# Side-chain replacements in a minibinder against a BLUF domain-containing protein

The target was a BLUF domain-containing protein from Desulfuromonadales.

Target sequence: MLKRINYISSFVQEMSDEEIVDLARQAARNNAENDITGVLMAKGGLFFQIIEGPEENIDRLFSNILKDPRHEKIITLGIQVGDIKRLFPRWHMKEIILDRATSERLQPVRAIMDAVHAQSAIIETLTEALAASAWTELLDFKPEN

Starting binder sequence: MSALIKLISKVLYGDDDNIKKKQEALLKELEKGYKKLSKIFKLLKKSGKMSKSLSEIAKRQFSEQQKAFDEIKELIKKQ

The predicted pose of the binder on its target:
């Protein structure tokens, strides 16, 4: 059974292009040992990542990613499980540092990623507003004598 | 967002088949999501229970997404 997770992450500290490449190389070495393939796309302080492989290995990897203190926020965009085929079979982790002038074939993809991230941010904000509203109503309903 | 991941794979492997149509379909999906979120935002504001700070953040985020839609349309048109 294969599993694929795609997510957005941001790091607590900004990373240089060299640091991003080193992160991807380290991830590729670890992924090779665990039959994991994937892509890391970086723009500014945001990373869009896609990982795919055996479900047990993906679950263990993603659990470690969620516990990593270097990440400021992680937004899970999608999870697929089952009899699925790899989308990135050639790479254990391919890094792509997006640059508008250098990556014109990728500019529509980058712009769509930006829109996905913006929509995810709206969802988080509205979810927070709903949660805050629910807590306010609970406090307002407490009897006072 | 399975469609976006498949588009990324096609672009990275150099498969040009119907890429423009796939980009347009993704934009339409995002626009549908925007409309649904806009309706939820209006209901939260009408309830009177949304904080001023969260309301201002949401307004900025909706504006930013509209700018992102405009950029996607421009880039697709140039293809």
């Amino acid at each position: 059974m294969l599993k694929r997770i795609n997510y957005i992450s941001s790091f607590v500290q900004e990373m240089s292009d060299e640091e991003i490449v080193d992160l991807a190389r380290q991830a590729a070495r670890n992924n090779a040992e665990n039959d994991i393939t994937g892509v890391l796309m970086a723009k500014g302080g945001l990373f869009f990542q896609i990982i795919e492989g055996p479900e047990e290995n993906i679950d263990r990897l993603f659990s470690n990613i969620l516990k990593d203190p270097r990440h400021e926020k992680i937004i899970t965009l999608g999870i697929q499980v089952g009899d699925i085929k790899r989308l990135f079979p050639r790479w254990h982790m391919k890094e792509i540092i997006l640059d508008r002038a250098t990556s014109e074939r990728l500019q529509p993809v980058r712009a769509i990623m930006d829109a996905v991230h913006a929509q995810s941010a709206i969802i988080e904000t509205l979810t927070e507003a709903l949660a805050a509203s629910a807590w306010t109503e609970l406090l307002d309903f407490k009897p006072e004598n | 967002m399975s469609a976006l991941i498949k588009l990324i794979s096609k672009v990275l492997y150099g498969d040009d088949d119907n890429i423009k149509k796939k980009q347009e379909a993704l934009l339409k999906e995002l626009e549908k999501g925007y409309k649904k979120l806009s309706k939820i935002f209006k209901l939260l504001k009408k309830s009177g229970k949304m904080s001023k700070s969260l309301s201002e953040i949401a307004k900025r985020q909706f504006s930013e997404q509209q700018k992102a839609f405009d950029e996607i349309k421009e880039l697709i048109k140039k293809q």

All structures and effects were computed, not measured, with each outcome drawn from a comparison of predicted interfaces.

## Helix 1 and the flanking helices

In round 1, L12Y/G14Y/L54I was predicted to bind worse than the template, the best design so far and here the starting sequence. Binder Leu12 had nestled among target Val39, Phe88, Trp91 and Ile96, a site that may not suit a larger, hydroxyl-bearing ring. Neither new tyrosine held a steady contact, Ile54 lost the packing on target Glu128, and the binder shifted.

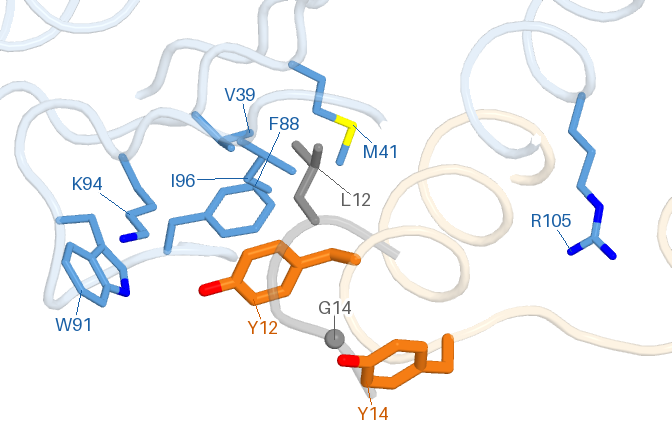
L12Y and G14Y near target Val39, Phe88, Trp91, Ile96 and Arg105, with old side chains gray, new ones orange and target residues blue. Dashes in these pictures mark polar contacts in a single prediction; the text follows the consensus of the predictions, so the two can differ.

With the template as the baseline, I5V/K6H/Q61K in round 2 left predicted affinity about unchanged. Binder Val5 kept target Asn6, Ile50 and Leu87 but lost Phe88, and His6 still lay against Leu87. In helix 3, Lys61 retained its packing while giving up hydrogen bonds to target Ala121 and Thr125, which suggested that those bonds were dispensable.

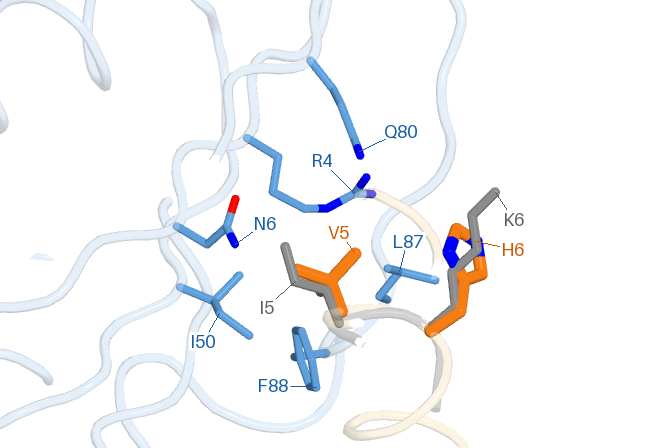
I5V and K6H beside target Asn6, Ile50, Leu87 and Phe88.

By the model's reckoning, the round 3 variant, L37F/F62W, was a far weaker binder than the template. Binder Leu37 had covered target Gln119, Ile122, Ile123 and Leu126, and Phe62 also leaned on Ile122. Enlarging both may have crowded that spot, but no reliable pose emerged to show it.

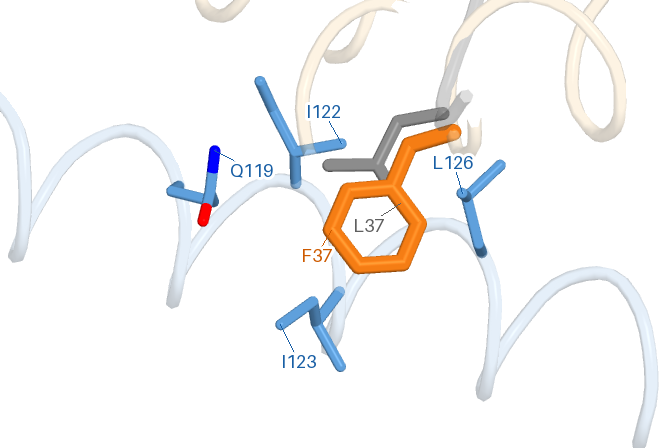
L37F with target Gln119, Ile122, Ile123 and Leu126.

Judged against the template, L7K/L12R/F62Y in round 4 greatly diminished predicted binding. The complex could not be placed with confidence. Binder Leu7 had touched target Val109 and Leu12 had filled the hydrophobic site by Trp91, so the cost of burying positive charges was a plausible cause.

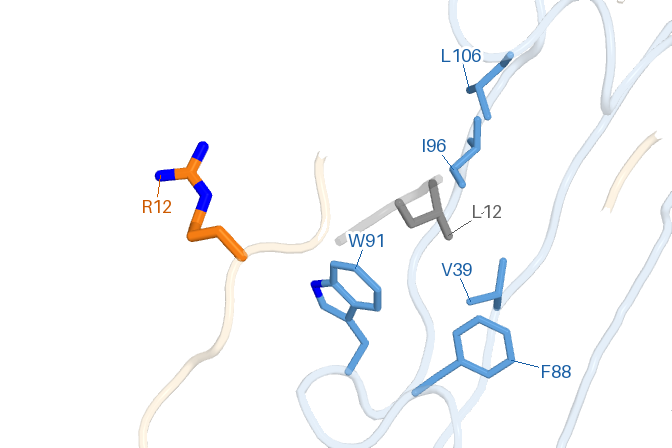
L12R, laid onto the earlier design's pose, among target Val39, Phe88, Trp91, Ile96 and Leu106.

In round 5, K6R/I57L/E71M performed worse than the template in the model. Binder Leu57 gained packing on target Thr125, but Arg6 left Leu87, and uncharged Met71 could not keep the glutamate's salt bridge to target Arg110. The pose moved, pulling binder Ile5 away from target Asn6, Ile50 and Phe88.

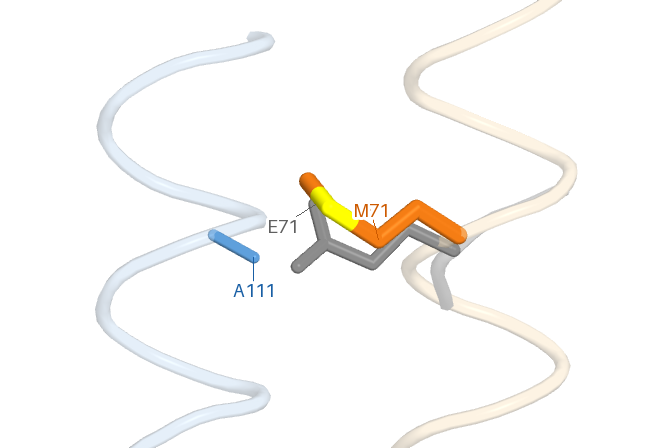
E71M near target Ala111, with the old binder laid onto the new pose.

Variant L7Q/S9G, in round 6, behaved in the prediction as a severely compromised binder. Binder Ser9 had hydrogen-bonded to the backbone of target Leu87, whereas glycine, which has no side chain and favors helices poorly, made no lasting contact. Polar Gln7 moved from target Val109 to Leu87 and Phe88 as helix 1 was repositioned.

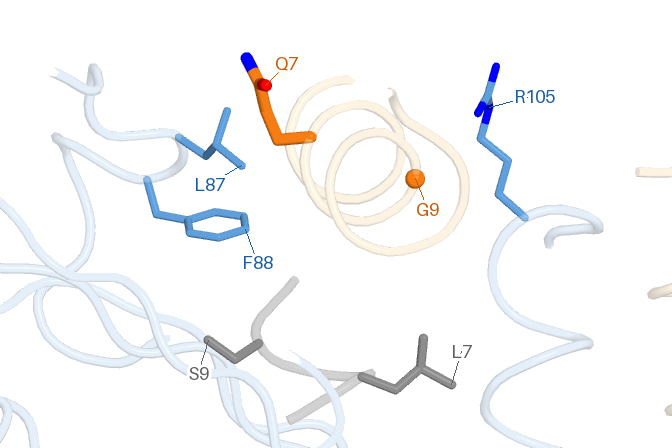
L7Q and S9G with target Leu87, Phe88 and Arg105, the old binder laid onto the new pose.

## The loops and the faces of helices 2 and 3

Round 7 introduced D16G/L54S/Q79T, for which predicted binding fell below the template's. The binder's loop positions 16 and 79 had little contact before or after. Leu54 had rested on target Glu128 and Ala129, while the short Ser54 only grazed Thr125, so lost packing probably contributed. Binder Ser9 also lost its hydrogen bond.

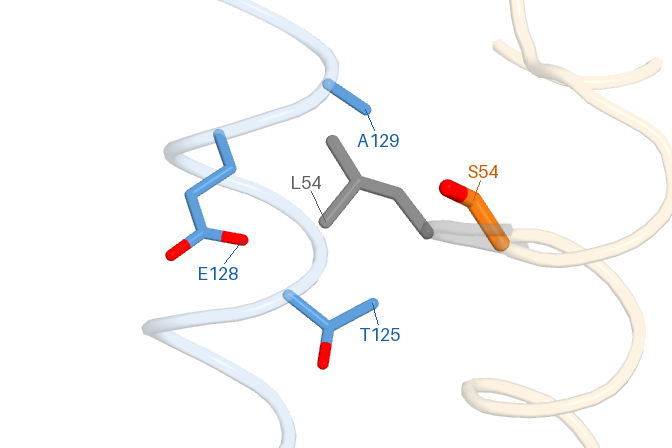
L54S opposite target Thr125, Glu128 and Ala129.

Relative to the template, L7K/E71I/I72T in round 8 lowered predicted affinity. Binder Thr72 preserved packing on target Ala111 and Ile112, but Ile71 forfeited the Arg110 salt bridge. Lys7 left target Val109 for Phe88 and the Leu87 backbone in a shifted pose. The resemblance to round 6 suggested that a nonpolar residue 7 helped seat helix 1.

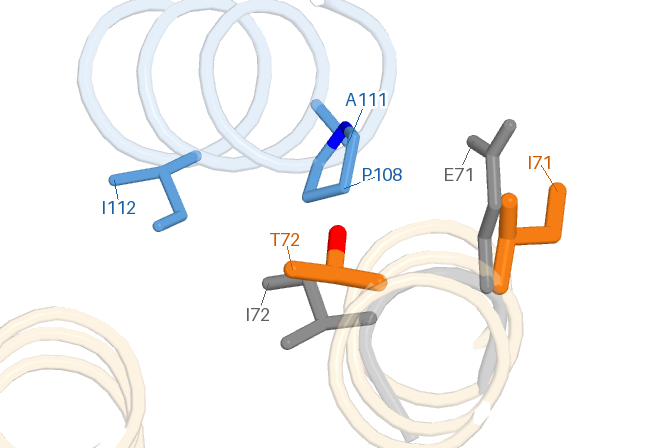
I72T and E71I near target Pro108, Ala111 and Ile112, with the old binder laid onto the new pose.

The model rated G14D/L37R/F62N, in round 9, a far weaker binder than the template. This was despite a new salt bridge from binder Asp14 to target Arg105 and a hydrogen bond from Arg37 to target Gln119. Arg37 no longer packed on target Ile122 and Asn62 scarcely reached it, so the polar gains apparently could not repay the lost hydrophobic cover.

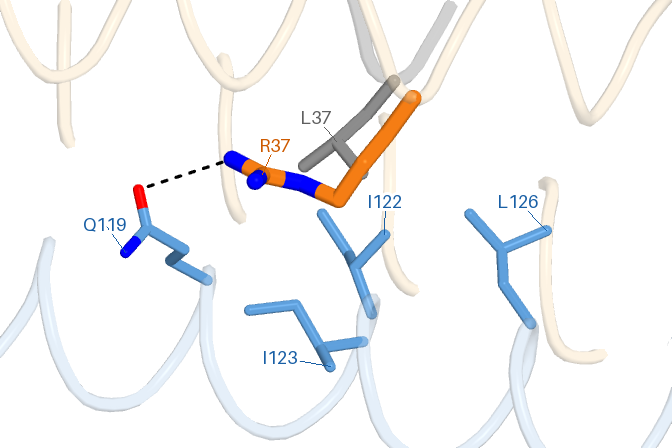
L37R against target Gln119, Ile122, Ile123 and Leu126.

## The ends of helix 1 and the surface around target Gln119

In round 10, L4F/L26T conferred improved predicted binding and became the template. Binder Leu4 had reached only target Phe48, whereas Phe4 also met Met41, Ile112, Met113 and Val116, bridging the target's sheet and helix. Thr26, in helix 2, kept the contact with target Ile112. Better filling of this nonpolar pocket was the likely cause, although neither replacement was tested alone.

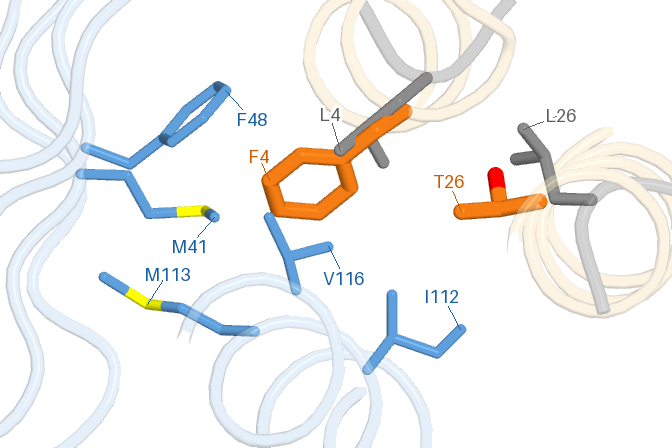
L4F and L26T with target Met41, Phe48, Ile112, Met113 and Val116.

The round 11 variant, Y13D/K49I/F69L, was predicted to perform on par with the template and was not kept. Binder Asp13 traded the tyrosine's packing and its hydrogen bond to target Leu87 for a salt bridge with Arg90. Conversely, Ile49 exchanged a salt bridge with target Glu137 for packing on Ala129. Position 69 had little contact to lose, and the trades may have balanced.

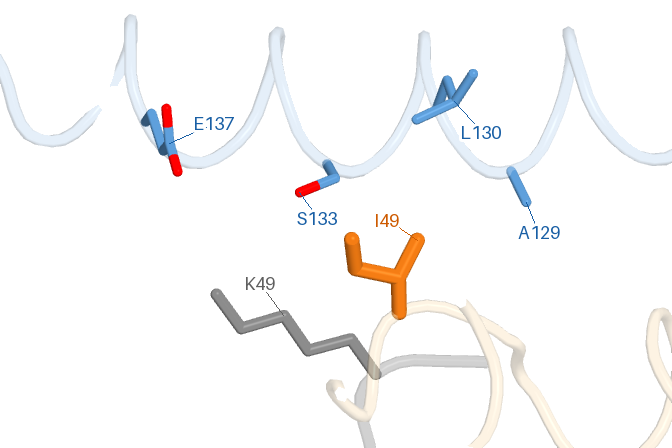
K49I near target Ala129, Leu130, Ser133 and Glu137.

Variant I5V/Y13N/Q65M behaved as an improved binder in the round 12 prediction and was carried forward. Binder Val5 added target Phe48 and Phe88 to its contacts, and Asn13 hydrogen-bonded to target Arg90 in place of the tyrosine's packing. Met65 gave up the glutamine's hydrogen bonds but lay along target Ala118, Gln119 and Ile122, a largely nonpolar stretch suited to methionine. I5V had also appeared in the neutral round 2, so its share was uncertain.

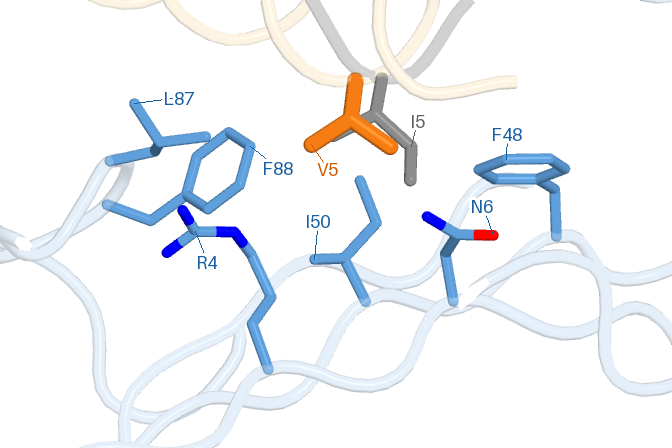
I5V among target Asn6, Phe48, Ile50, Leu87 and Phe88.

For Q23M/L37Y/A68R in round 13, computed binding was better than the template's, and the variant took its place. Binder Tyr37 kept target Ile122, Ile123 and Leu126 and extended to Gln119 and Leu139. Arg68 added a salt bridge with target Asp114, while Met23 stayed on Pro108. Either gain could have helped. Since a ring fitted at position 37, the round 3 loss may have owed more to Trp62 or to the pairing.

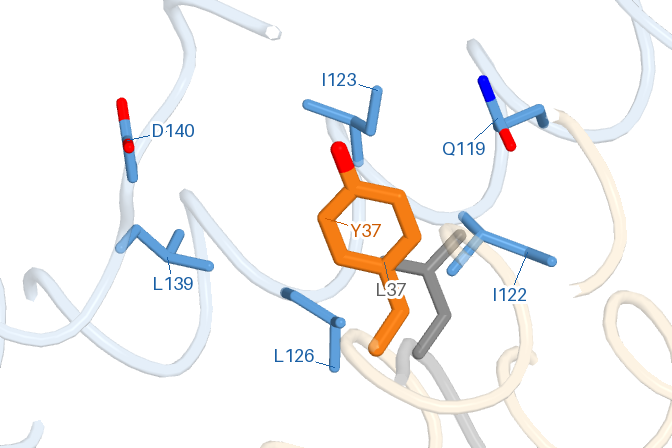
L37Y with target Gln119, Ile122, Ile123, Leu126 and Leu139.

## Target Ala121 to Leu139 and the interface rim

With the template as the baseline, K10R/L54H in round 14 held predicted affinity level and was not adopted. Binder position 10 lost only a glancing contact with target Arg105. His54 retained target Glu128 and Ala129 and added Thr125. Given the earlier isoleucine and serine variants, covering this patch seemed to matter more than being aliphatic.

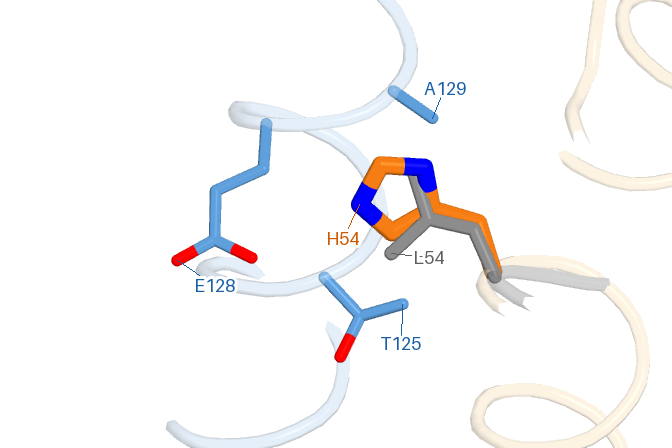
L54H against target Thr125, Glu128 and Ala129.

By the model's reckoning, Y34R/I40V/S47R in round 15 bound about as well as the template, which was retained. Binder Arg34 merely brushed target Gln119, as the tyrosine had. The shorter Val40 kept target Leu126 but lost Leu139, and Arg47 lost the serine's contact with target Trp135. These outer contacts appeared to contribute little.

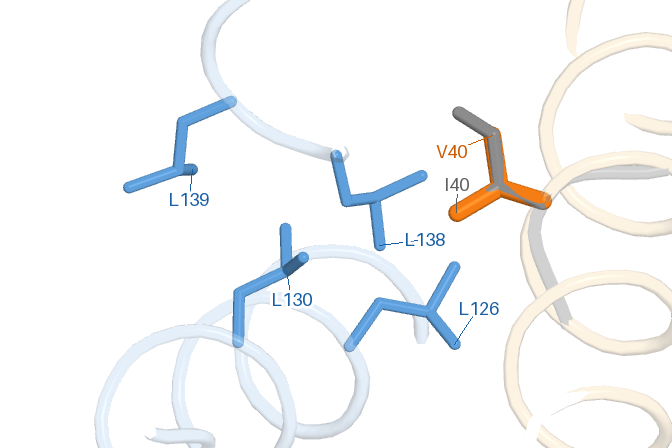
I40V near target Leu126, Leu130, Leu138 and Leu139.

In round 16, K10R/N13Q/F62Y conferred no clear change in predicted binding, and the template stood. Binder positions 10 and 13 remained marginal, and Tyr62 packed on target Ile122 as phenylalanine had. This tolerance pointed to the charges at positions 7 and 12 as the likelier problem in round 4.

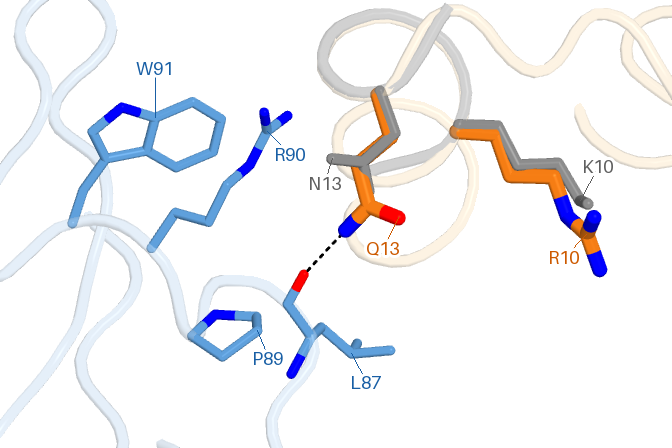
N13Q and K10R near target Leu87, Pro89, Arg90 and Trp91.

The round 17 variant, I40V/Q61K, performed on par with the template in the model. Binder Val40 again lost target Leu139, and Lys61 again kept its packing on target Ala121 and Ile122 without the hydrogen bonds. As in round 15, the salt bridge from binder Arg68 disappeared without evident cost, suggesting that it was not essential.

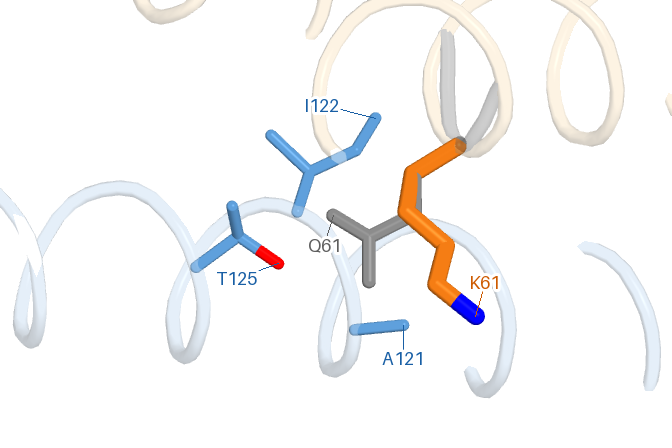
Q61K with target Ala121, Ile122 and Thr125.

## What the target favors

The best design was the round 13 template, carrying L4F/I5V/Y13N/Q23M/L26T/L37Y/Q65M/A68R. Its interface was modelled with confidence, and it was predicted to bind far better than the starting design.

Final binder sequence: MSAFVKLISKVLNGDDDNIKKKMEATLKELEKGYKKYSKIFKLLKKSGKMSKSLSEIAKRQFSEMQKRFDEIKELIKKQ

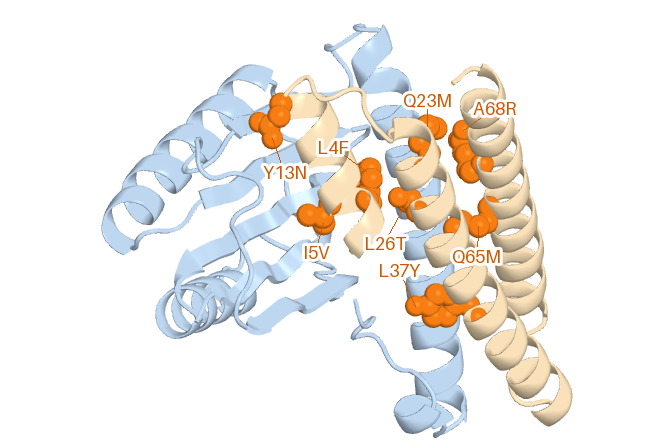
The final complex, with the target pale blue, the binder pale orange and side chains that differ from the start as orange spheres.

The predictions favored hydrophobic coverage of two target regions. In the first, binder helix 1 placed Phe4 between target Phe48 and the helix bearing Ile112, Val5 and Ile8 against Phe48 and Phe88, and Leu12 beside Trp91. Leucine at binder position 7 and the Ser9 hydrogen bond to target Leu87 appeared worth keeping.

In the second, the target surface from Ala115 to Ala129 favored binder Tyr37, Met65, phenylalanine or tyrosine at 62, and leucine or histidine at 54. Binder Arg68 complemented target Asp114 but seemed optional, and positions 10, 13, 40 and 61 tolerated change.

Because replacements came in groups, the warnings remain inferences. The predictions disfavored polar or charged residues at binder position 7, tyrosine or arginine at 12, glycine at 9, serine or isoleucine at 54, and nonpolar replacements of Glu71. They also went against enlarging positions 37 and 62 together, or giving up their packing on target Ile122 for polar contacts.